# Side-chain variants of a minibinder against a Pleosporales Polyketide-cyc2 domain protein

The binder covers a largely hydrophobic surface on its target, a Polyketide-cyc2 domain containing protein from Pleosporales. Helical segments and their flanking loops form much of this surface, and neighbouring strands and loops supply the rest. The binder is a 76-residue miniprotein that meets it with strands, helices and loops of its own.

Target sequence: MPVSASIEIAAPPEAVRAKFLDFSSLPTYHKSFFGSITPINDNLNPDSKLRVVLNAAGQIMEPVIIENTPACFAWRGSIPLLFTGAHYFRFEKSQTLSGGTHFVQEEVFGGALGFLMGENVVARQIGFAEKTVKGWTGFNADFKDACEK

Starting binder sequence: RMIVPLEFESPEILDAFIDQAEKASKLSMFYDGFKELLGEMADGLRTDASRFVIRVNGVTFEVHKGRTSVTIYIDN

Modelled complex:
Amino acid sequence: MPVSASIEIAAPPEAVRAKFLDFSSLPTYHKSFFGSITPINDNLNPDSKLRVVLNAAGQIMEPVIIENTPACFAWRGSIPLLFTGAHYFRFEKSQTLSGGTHFVQEEVFGGALGFLMGENVVARQIGFAEKTVKGWTGFNADFKDACEK
Amino acid sequence: RMIVPLEFESPEILDAFIDQAEKASKLSMFYDGFKELLGEMADGLRTDASRFVIRVNGVTFEVHKGRTSVTIYIDN
Repeated sequence: MPVSASIEIAAPPEAVRAKFLDFSSLPTYHKSFFGSITPINDNLNPDSKLRVVLNAAGQIMEPVIIENTPACFAWRGSIPLLFTGAHYFRFEKSQTLSGGTHFVQEEVFGGALGFLMGENVVARQIGFAEKTVKGWTGFNADFKDACEK
Repeated sequence: RMIVPLEFESPEILDAFIDQAEKASKLSMFYDGFKELLGEMADGLRTDASRFVIRVNGVTFEVHKGRTSVTIYIDN
């Protein structure tokens, strides 16, 4: 079961997606979880790489884009031999805000030790899922504010 | 009871898995219980023991090591 957090944004899906992909503006509205997202080759097509600074972790990762459509932007990161994570940002039509967006951040974990991450009894008991959702909830709130300004 | 069977292509790949677990145990993006599990698993796998037990946050991980395999039995 993937780990996810969502928020309703009072802006159309295409505008929310455009704001998200305006990565240069990200540090102006959010700092606690994502520090920056930068296309390595100025290319957002699948198979291209990003450089992602995770301020919450003090880590830099270089995930590969796996989807870039009007409804979804996604990347896959990994720690070789241990974990993979397919991280999805979804720009869906809101069912509760007319003309708005249901913005979803979620991740599907895999790899040899992927069972330790995600929505399951073991992952919950060792506390991984709660921390991840908290970080994403903070980003989603900042991002919503940025979209609605 | 959860059972996680891991098979590696060679003893060298198993060694690389152990090294990665040790490195990951020190990453600040992981919380303390998860880092403890990774560190104790790497430490145990580096010994001659074919079986050892790790306890973290009330979860028991029984680790069995073969020449190119690691099987983890999980009880909570």

All structures and binding effects described here are model predictions, and experiments might show otherwise. Each step makes one change to the current lead, the best design so far, and is judged against it.

## 1. Methionine 29 to isoleucine

Changing methionine 29 to isoleucine leaves predicted affinity about the same. Either side chain lies against target Ala57 and Gln59 from a binder loop, so a branched hydrophobic residue appears to serve as well as a flexible one. The starting design remains the current lead.

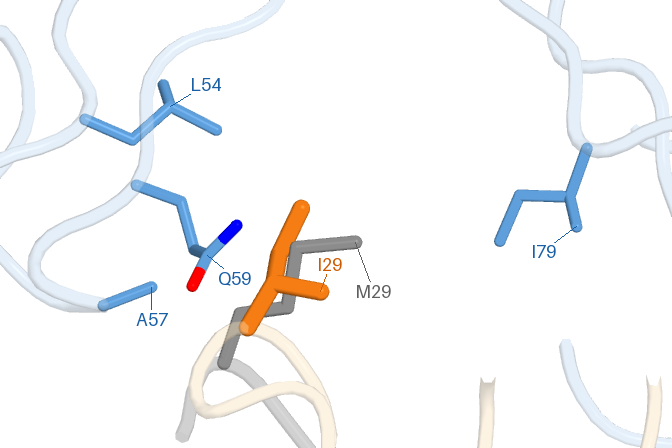
Methionine 29 (gray) to isoleucine (orange), with target Leu54, Ala57, Gln59 and Ile79 in blue. Throughout, dashed lines are the polar contacts of just the one model drawn; the text counts only contacts that most of the models share.

## 2. Asparagine 76 to aspartate

With asparagine 76 changed to aspartate, the modelled interaction is essentially unchanged. This loop residue gives up its hydrogen bond to target Gln125 and only grazes Val121 and Gln125, while binder Tyr31 loses some contacts. The hydrogen bond seems dispensable, and the current lead keeps Asn76.

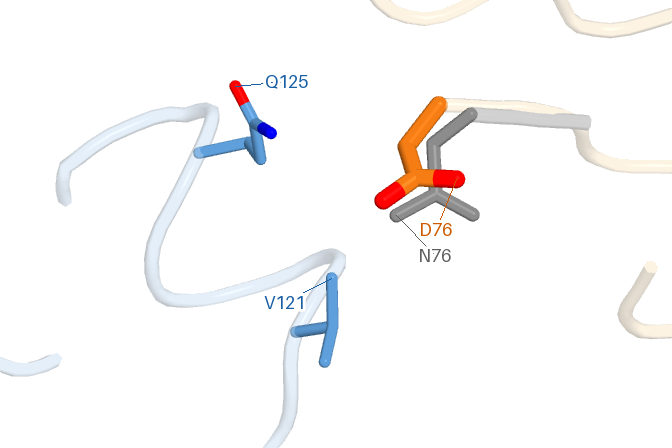
Asparagine 76 to aspartate, beside target Val121 and Gln125.

## 3. Tyrosine 31 to leucine

The change of tyrosine 31 to leucine is predicted to bind about equally well. The loop tyrosine hydrogen-bonds to the backbone of target Ile126 and Phe128 and packs along Ile126, Gly127, Phe128 and Lys131. Leucine retains only Gly127 and Lys131, although binder Phe34 now reaches target Ile126, which may compensate. Tyr31 stays.

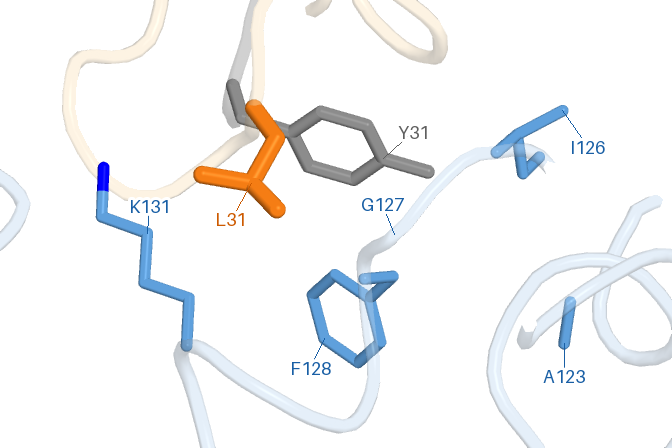
Tyrosine 31 to leucine, with target Ile126, Gly127, Phe128 and Lys131.

## 4. Phenylalanine 34 to leucine

Predicted affinity rises on changing phenylalanine 34 to leucine. From the binder's second helix, leucine keeps the ring's contacts with target Phe83 and Leu116 and adds Ile126. Binder Met29 gains target Ile79, while binder Tyr31 loses its packing against Ile126 and its bond to the Phe128 backbone. The smaller aliphatic side chain may fit this hydrophobic patch more easily, and the variant becomes the current lead.

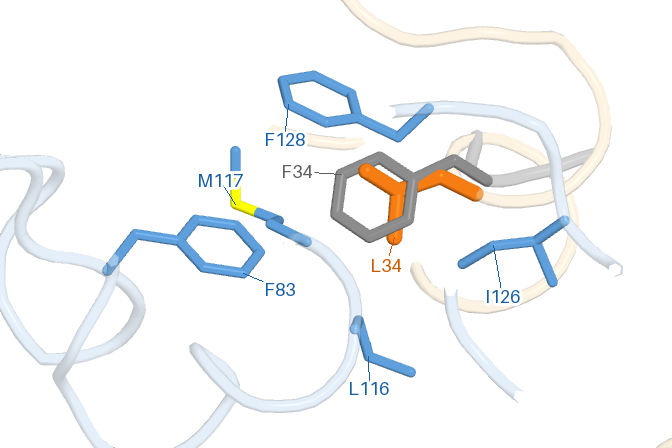
Phenylalanine 34 to leucine, among target Phe83, Leu116, Met117, Ile126 and Phe128.

## 5. Valine 4 to isoleucine

Changing valine 4 to isoleucine has no clear effect on predicted binding. Both residues rest against target Phe115 from the binder's first strand, and the added carbon finds no new partner. The change is not carried forward.

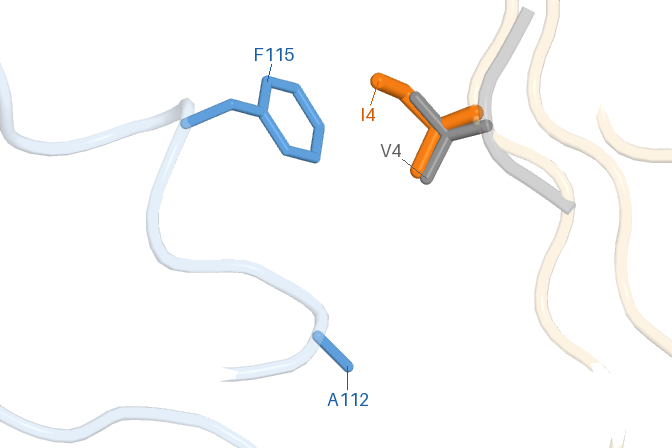
Valine 4 to isoleucine, near target Ala112 and Phe115.

## 6. Leucine 38 to tyrosine

Changing leucine 38 to tyrosine is predicted to destabilize the complex severely. Leucine, in the second helix, sits against target Phe83. The tyrosine variant cannot be placed reliably, so its contacts are unknown. A plausible reading is that a large ring with a polar tip does not fit these hydrophobic surroundings. Leu38 is retained.

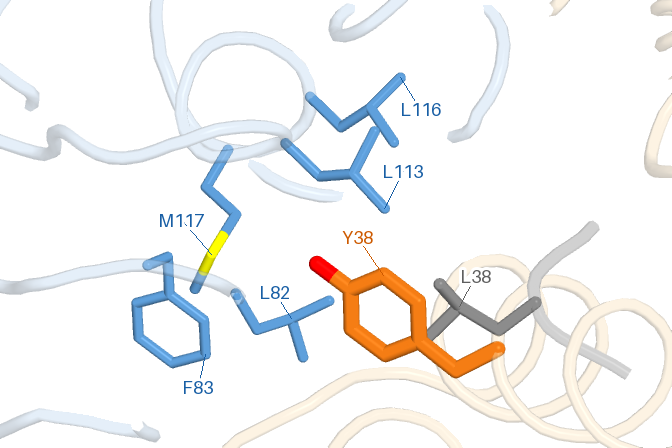
Leucine 38 to tyrosine, with target Leu82, Phe83, Leu113, Leu116 and Met117.

## 7. Valine 59 to glutamine

Predicted affinity holds steady when valine 59 changes to glutamine. Both side chains meet target Gln125 from the binder's third strand, and the amide adds no hydrogen bond. Binder Gln20 and Met29 lose contact with target Pro80 and Ile79, respectively, at no evident cost. The current lead is unchanged.

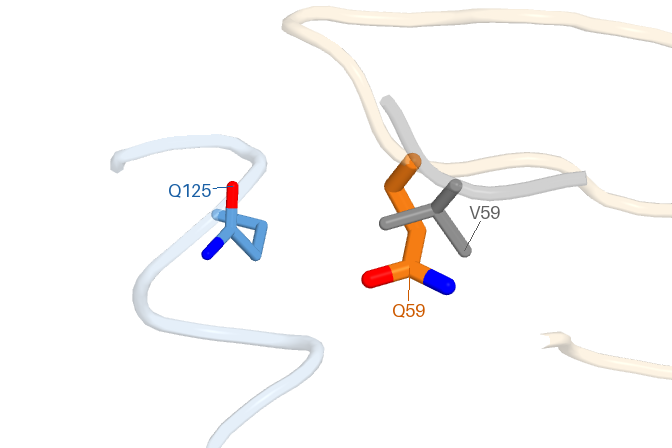
Valine 59 to glutamine, next to target Gln125.

## 8. Isoleucine 72 to valine

The modelled interaction gets weaker with the change of isoleucine 72 to valine. Isoleucine, on the fourth strand, only brushes target Leu113, and valine makes no lasting contact. Losses appear elsewhere: binder Leu34 and Met41 part from target Ile126 and Leu113, respectively, and binder Asn57 loses its hydrogen bond to the target Gln125 backbone. Ile72 may therefore brace the residues that form the interface, and it is kept.

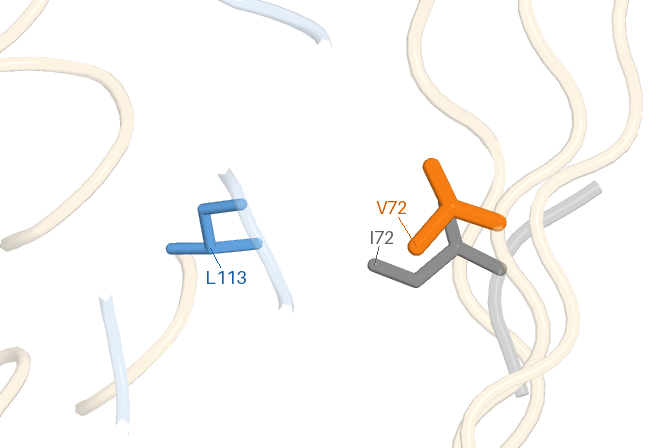
Isoleucine 72 to valine, with target Leu113.

## 9. Valine 59 to leucine

Changing valine 59 to leucine is predicted to stabilize the complex. Valine touches only target Gln125, whereas leucine spans Val122, Gln125 and Ile126 on the target helix. The backbone of binder Asn57 also gains a hydrogen bond to Gln125. The longer hydrophobic reach apparently outweighs the contacts that binder Met29, Leu34 and Phe61 lose with target Ile79, Ile126 and Val122, respectively. Leu59 joins Leu34 in the current lead.

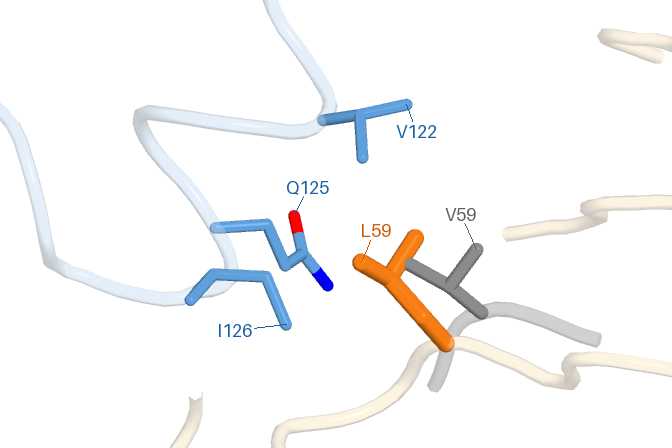
Valine 59 to leucine, with target Val122, Gln125 and Ile126.

## 10. Leucine 59 to threonine

Predicted affinity falls when leucine 59 changes to threonine. Threonine hydrogen-bonds to target Gln125 but gives up leucine's packing across Val122, Gln125 and Ile126. Binder Phe61 replaces Met2 against target Val122, and the backbone bond from binder Asn57 disappears. A polar contact seems a poor exchange for hydrophobic coverage here, and Leu59 stays.

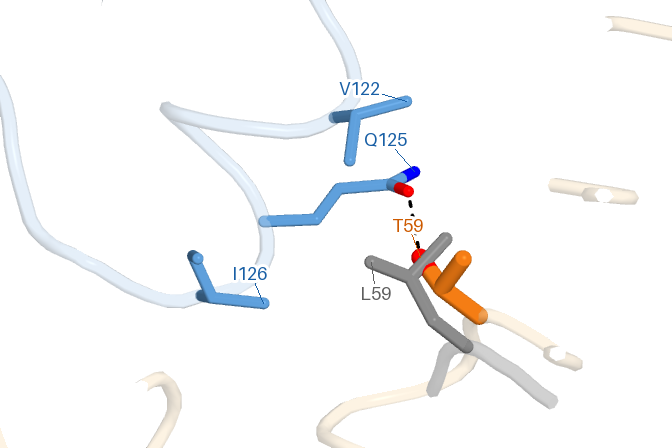
Leucine 59 to threonine, beside target Val122, Gln125 and Ile126.

## 11. Leucine 59 to isoleucine

With leucine 59 changed to isoleucine, the design is predicted to bind worse. Isoleucine keeps target Val122 and Gln125 but misses Ile126, which binder Leu34 picks up, and binder Phe61 again takes over Val122 from Met2. Because the isomers are equal in size, shape is the likely cause: of the residues tried here, only leucine reaches Ile126. The current lead keeps it.

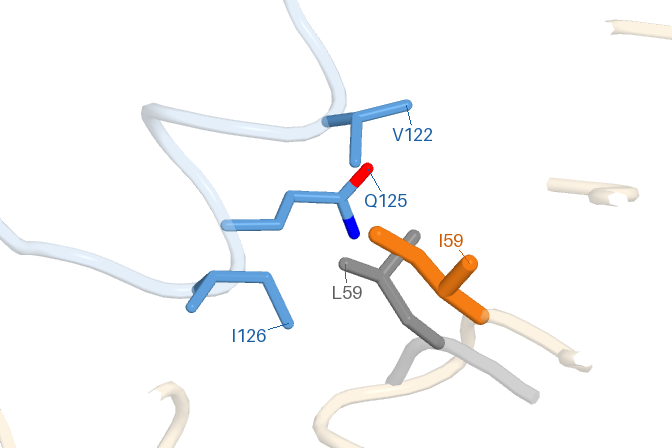
Leucine 59 to isoleucine, near target Val122, Gln125 and Ile126.

## 12. Tyrosine 31 to asparagine

The modelled interaction gets much stronger on changing tyrosine 31 to asparagine. In the current lead, tyrosine contacts only target Phe128. Asparagine packs against Phe128 and Lys131 and hydrogen-bonds to the backbone of Ile126 and Gly127. Its loop neighbours gain too: binder Met29 adds packing and a backbone hydrogen bond to target Gln59, and binder Phe30 reaches target Met117. The shorter side chain may let the whole loop settle closer. Asn31 is carried forward.

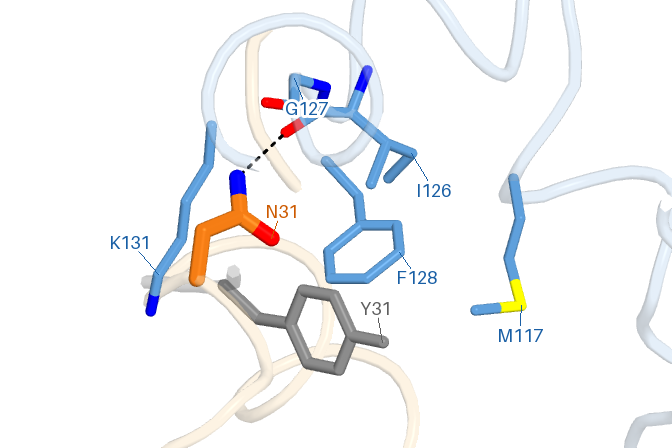
Tyrosine 31 to asparagine, with target Met117, Ile126, Gly127, Phe128 and Lys131.

## 13. Asparagine 31 to proline

Changing asparagine 31 to proline makes little difference to predicted affinity. Proline lies against target Ile126 and Phe128 without asparagine's hydrogen bonds. Binder Leu34 loses target Phe128, and binder Asn57 and Phe61 lose Ile126. Since proline matches asparagine, whereas leucine only matches tyrosine in an earlier background, compactness may matter more here than hydrogen bonding. Asn31 remains.

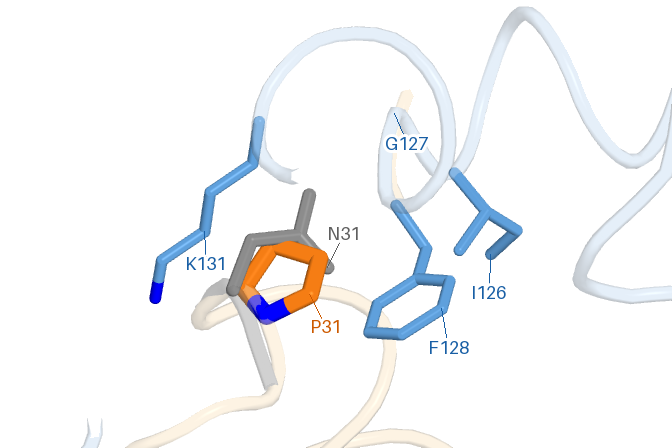
Asparagine 31 to proline, with target Ile126, Gly127, Phe128 and Lys131.

## 14. Phenylalanine 17 to tyrosine

Changing phenylalanine 17 to tyrosine is predicted to destabilize the complex. Either ring extends from the first helix to target Leu81, Leu82 and Leu113, and binder Ser28 even gains target Ala57, so the contacts do not explain the result. Placing a hydroxyl among leucines may carry a desolvation cost. Phe17 is kept.

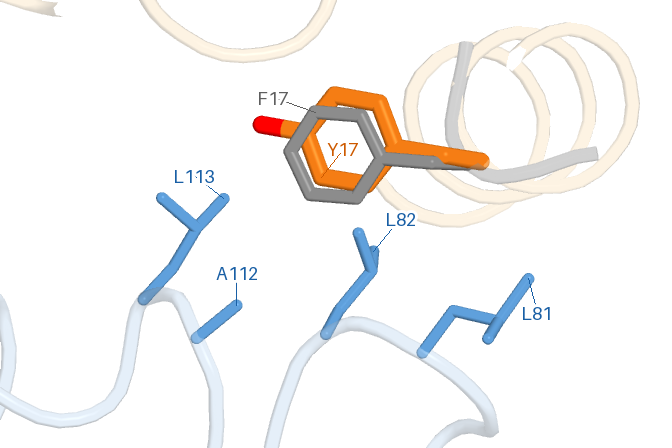
Phenylalanine 17 to tyrosine, among target Leu81, Leu82, Ala112 and Leu113.

## 15. Asparagine 76 to serine

The design is predicted to bind much as before when asparagine 76 changes to serine. In the current lead, asparagine only skims target Gln125, and serine does likewise. As with aspartate, the position appears to contribute little, and the change is set aside.

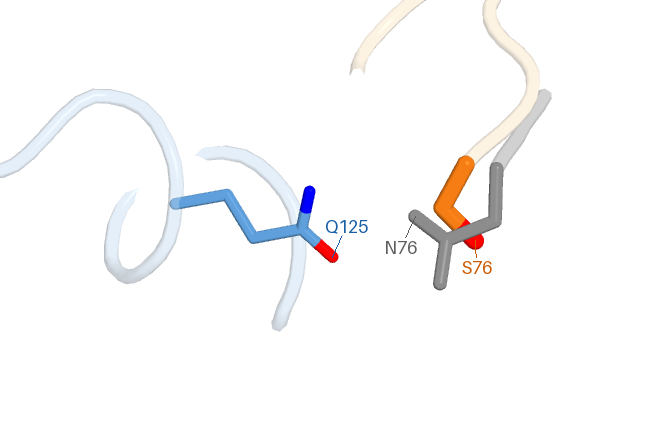
Asparagine 76 to serine, beside target Gln125.

## 16. Serine 28 to lysine

Changing serine 28 to lysine leaves the modelled interaction about as strong. The hydrogen bond to target Lys131 persists, as it comes from the binder's loop backbone. Lysine adds packing against target Ala57, while binder Met29 loses its backbone bond to target Gln59, and these effects may cancel. Ser28 stays.

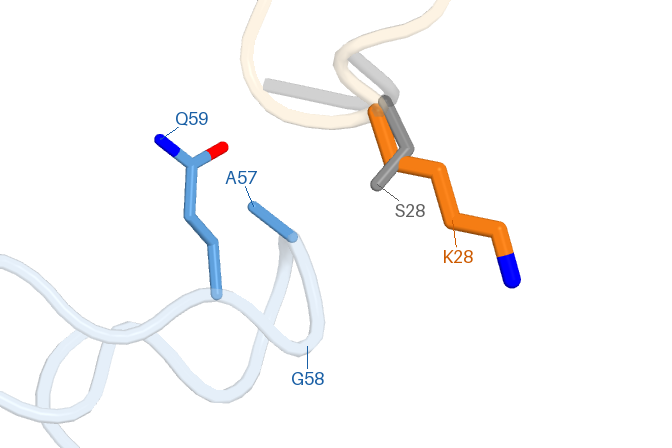
Serine 28 to lysine, near target Ala57, Gly58 and Gln59.

## 17. Valine 4 to tryptophan

Predicted affinity hardly moves with the change of valine 4 to tryptophan. The indole keeps the contact with target Phe115 and hydrogen-bonds to the Ala112 backbone, but binder Phe61 loses target Leu116. The position seems to accept bulk without profiting from it, and Val4 is retained.

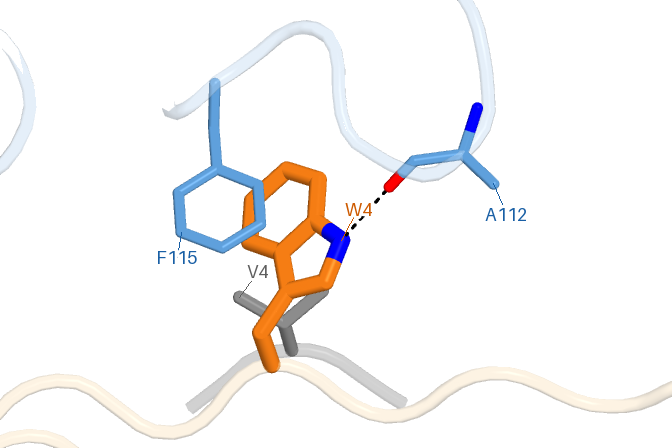
Valine 4 to tryptophan, with target Ala112 and Phe115.

## What the target asks of a binder

The best design of the series carries Asn31, Leu34 and Leu59. It is predicted to bind far better than the starting design, and its interface is modelled with confidence.

Final binder sequence: RMIVPLEFESPEILDAFIDQAEKASKLSMFNDGLKELLGEMADGLRTDASRFVIRVNGLTFEVHKGRTSVTIYIDN

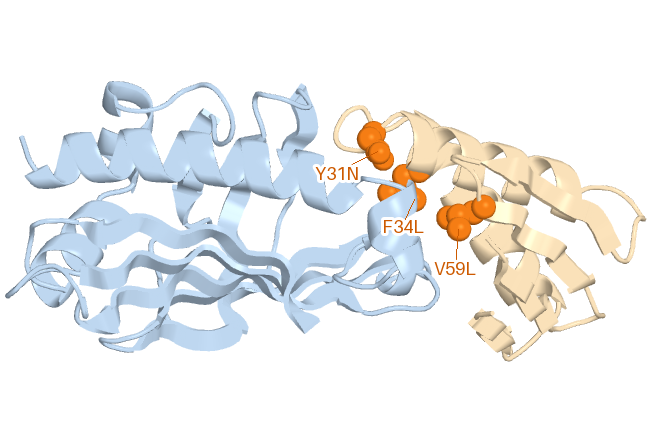
The final complex, with the target in pale blue, the binder in pale orange and the side chains that differ from the start as orange spheres.

The predictions favor a broad hydrophobic face. On the binder's helices, Phe17 covers target Leu81, Leu82 and Leu113, while Leu34, Leu37, Leu38 and Met41 together cover target Phe83, Leu113, Leu116, Ile126 and Phe128. On its strands, Met2, Val4, Leu59, Phe61 and Ile74 line the target's helical surface from Phe115 to Ile126. Leucine is preferred to phenylalanine at binder position 34, and to valine, isoleucine or threonine at 59. In the binder loop, Phe30 packs widely, and position 31 does best with a compact residue, asparagine or proline, against target Ile126 and Phe128.

Binder positions 4, 28, 29 and 76 tolerate the substitutions tried. The predictions argue against tyrosine at 17 and especially at 38, against β-branched or polar replacements for Leu59, and against shortening Ile72, even though it scarcely meets the target.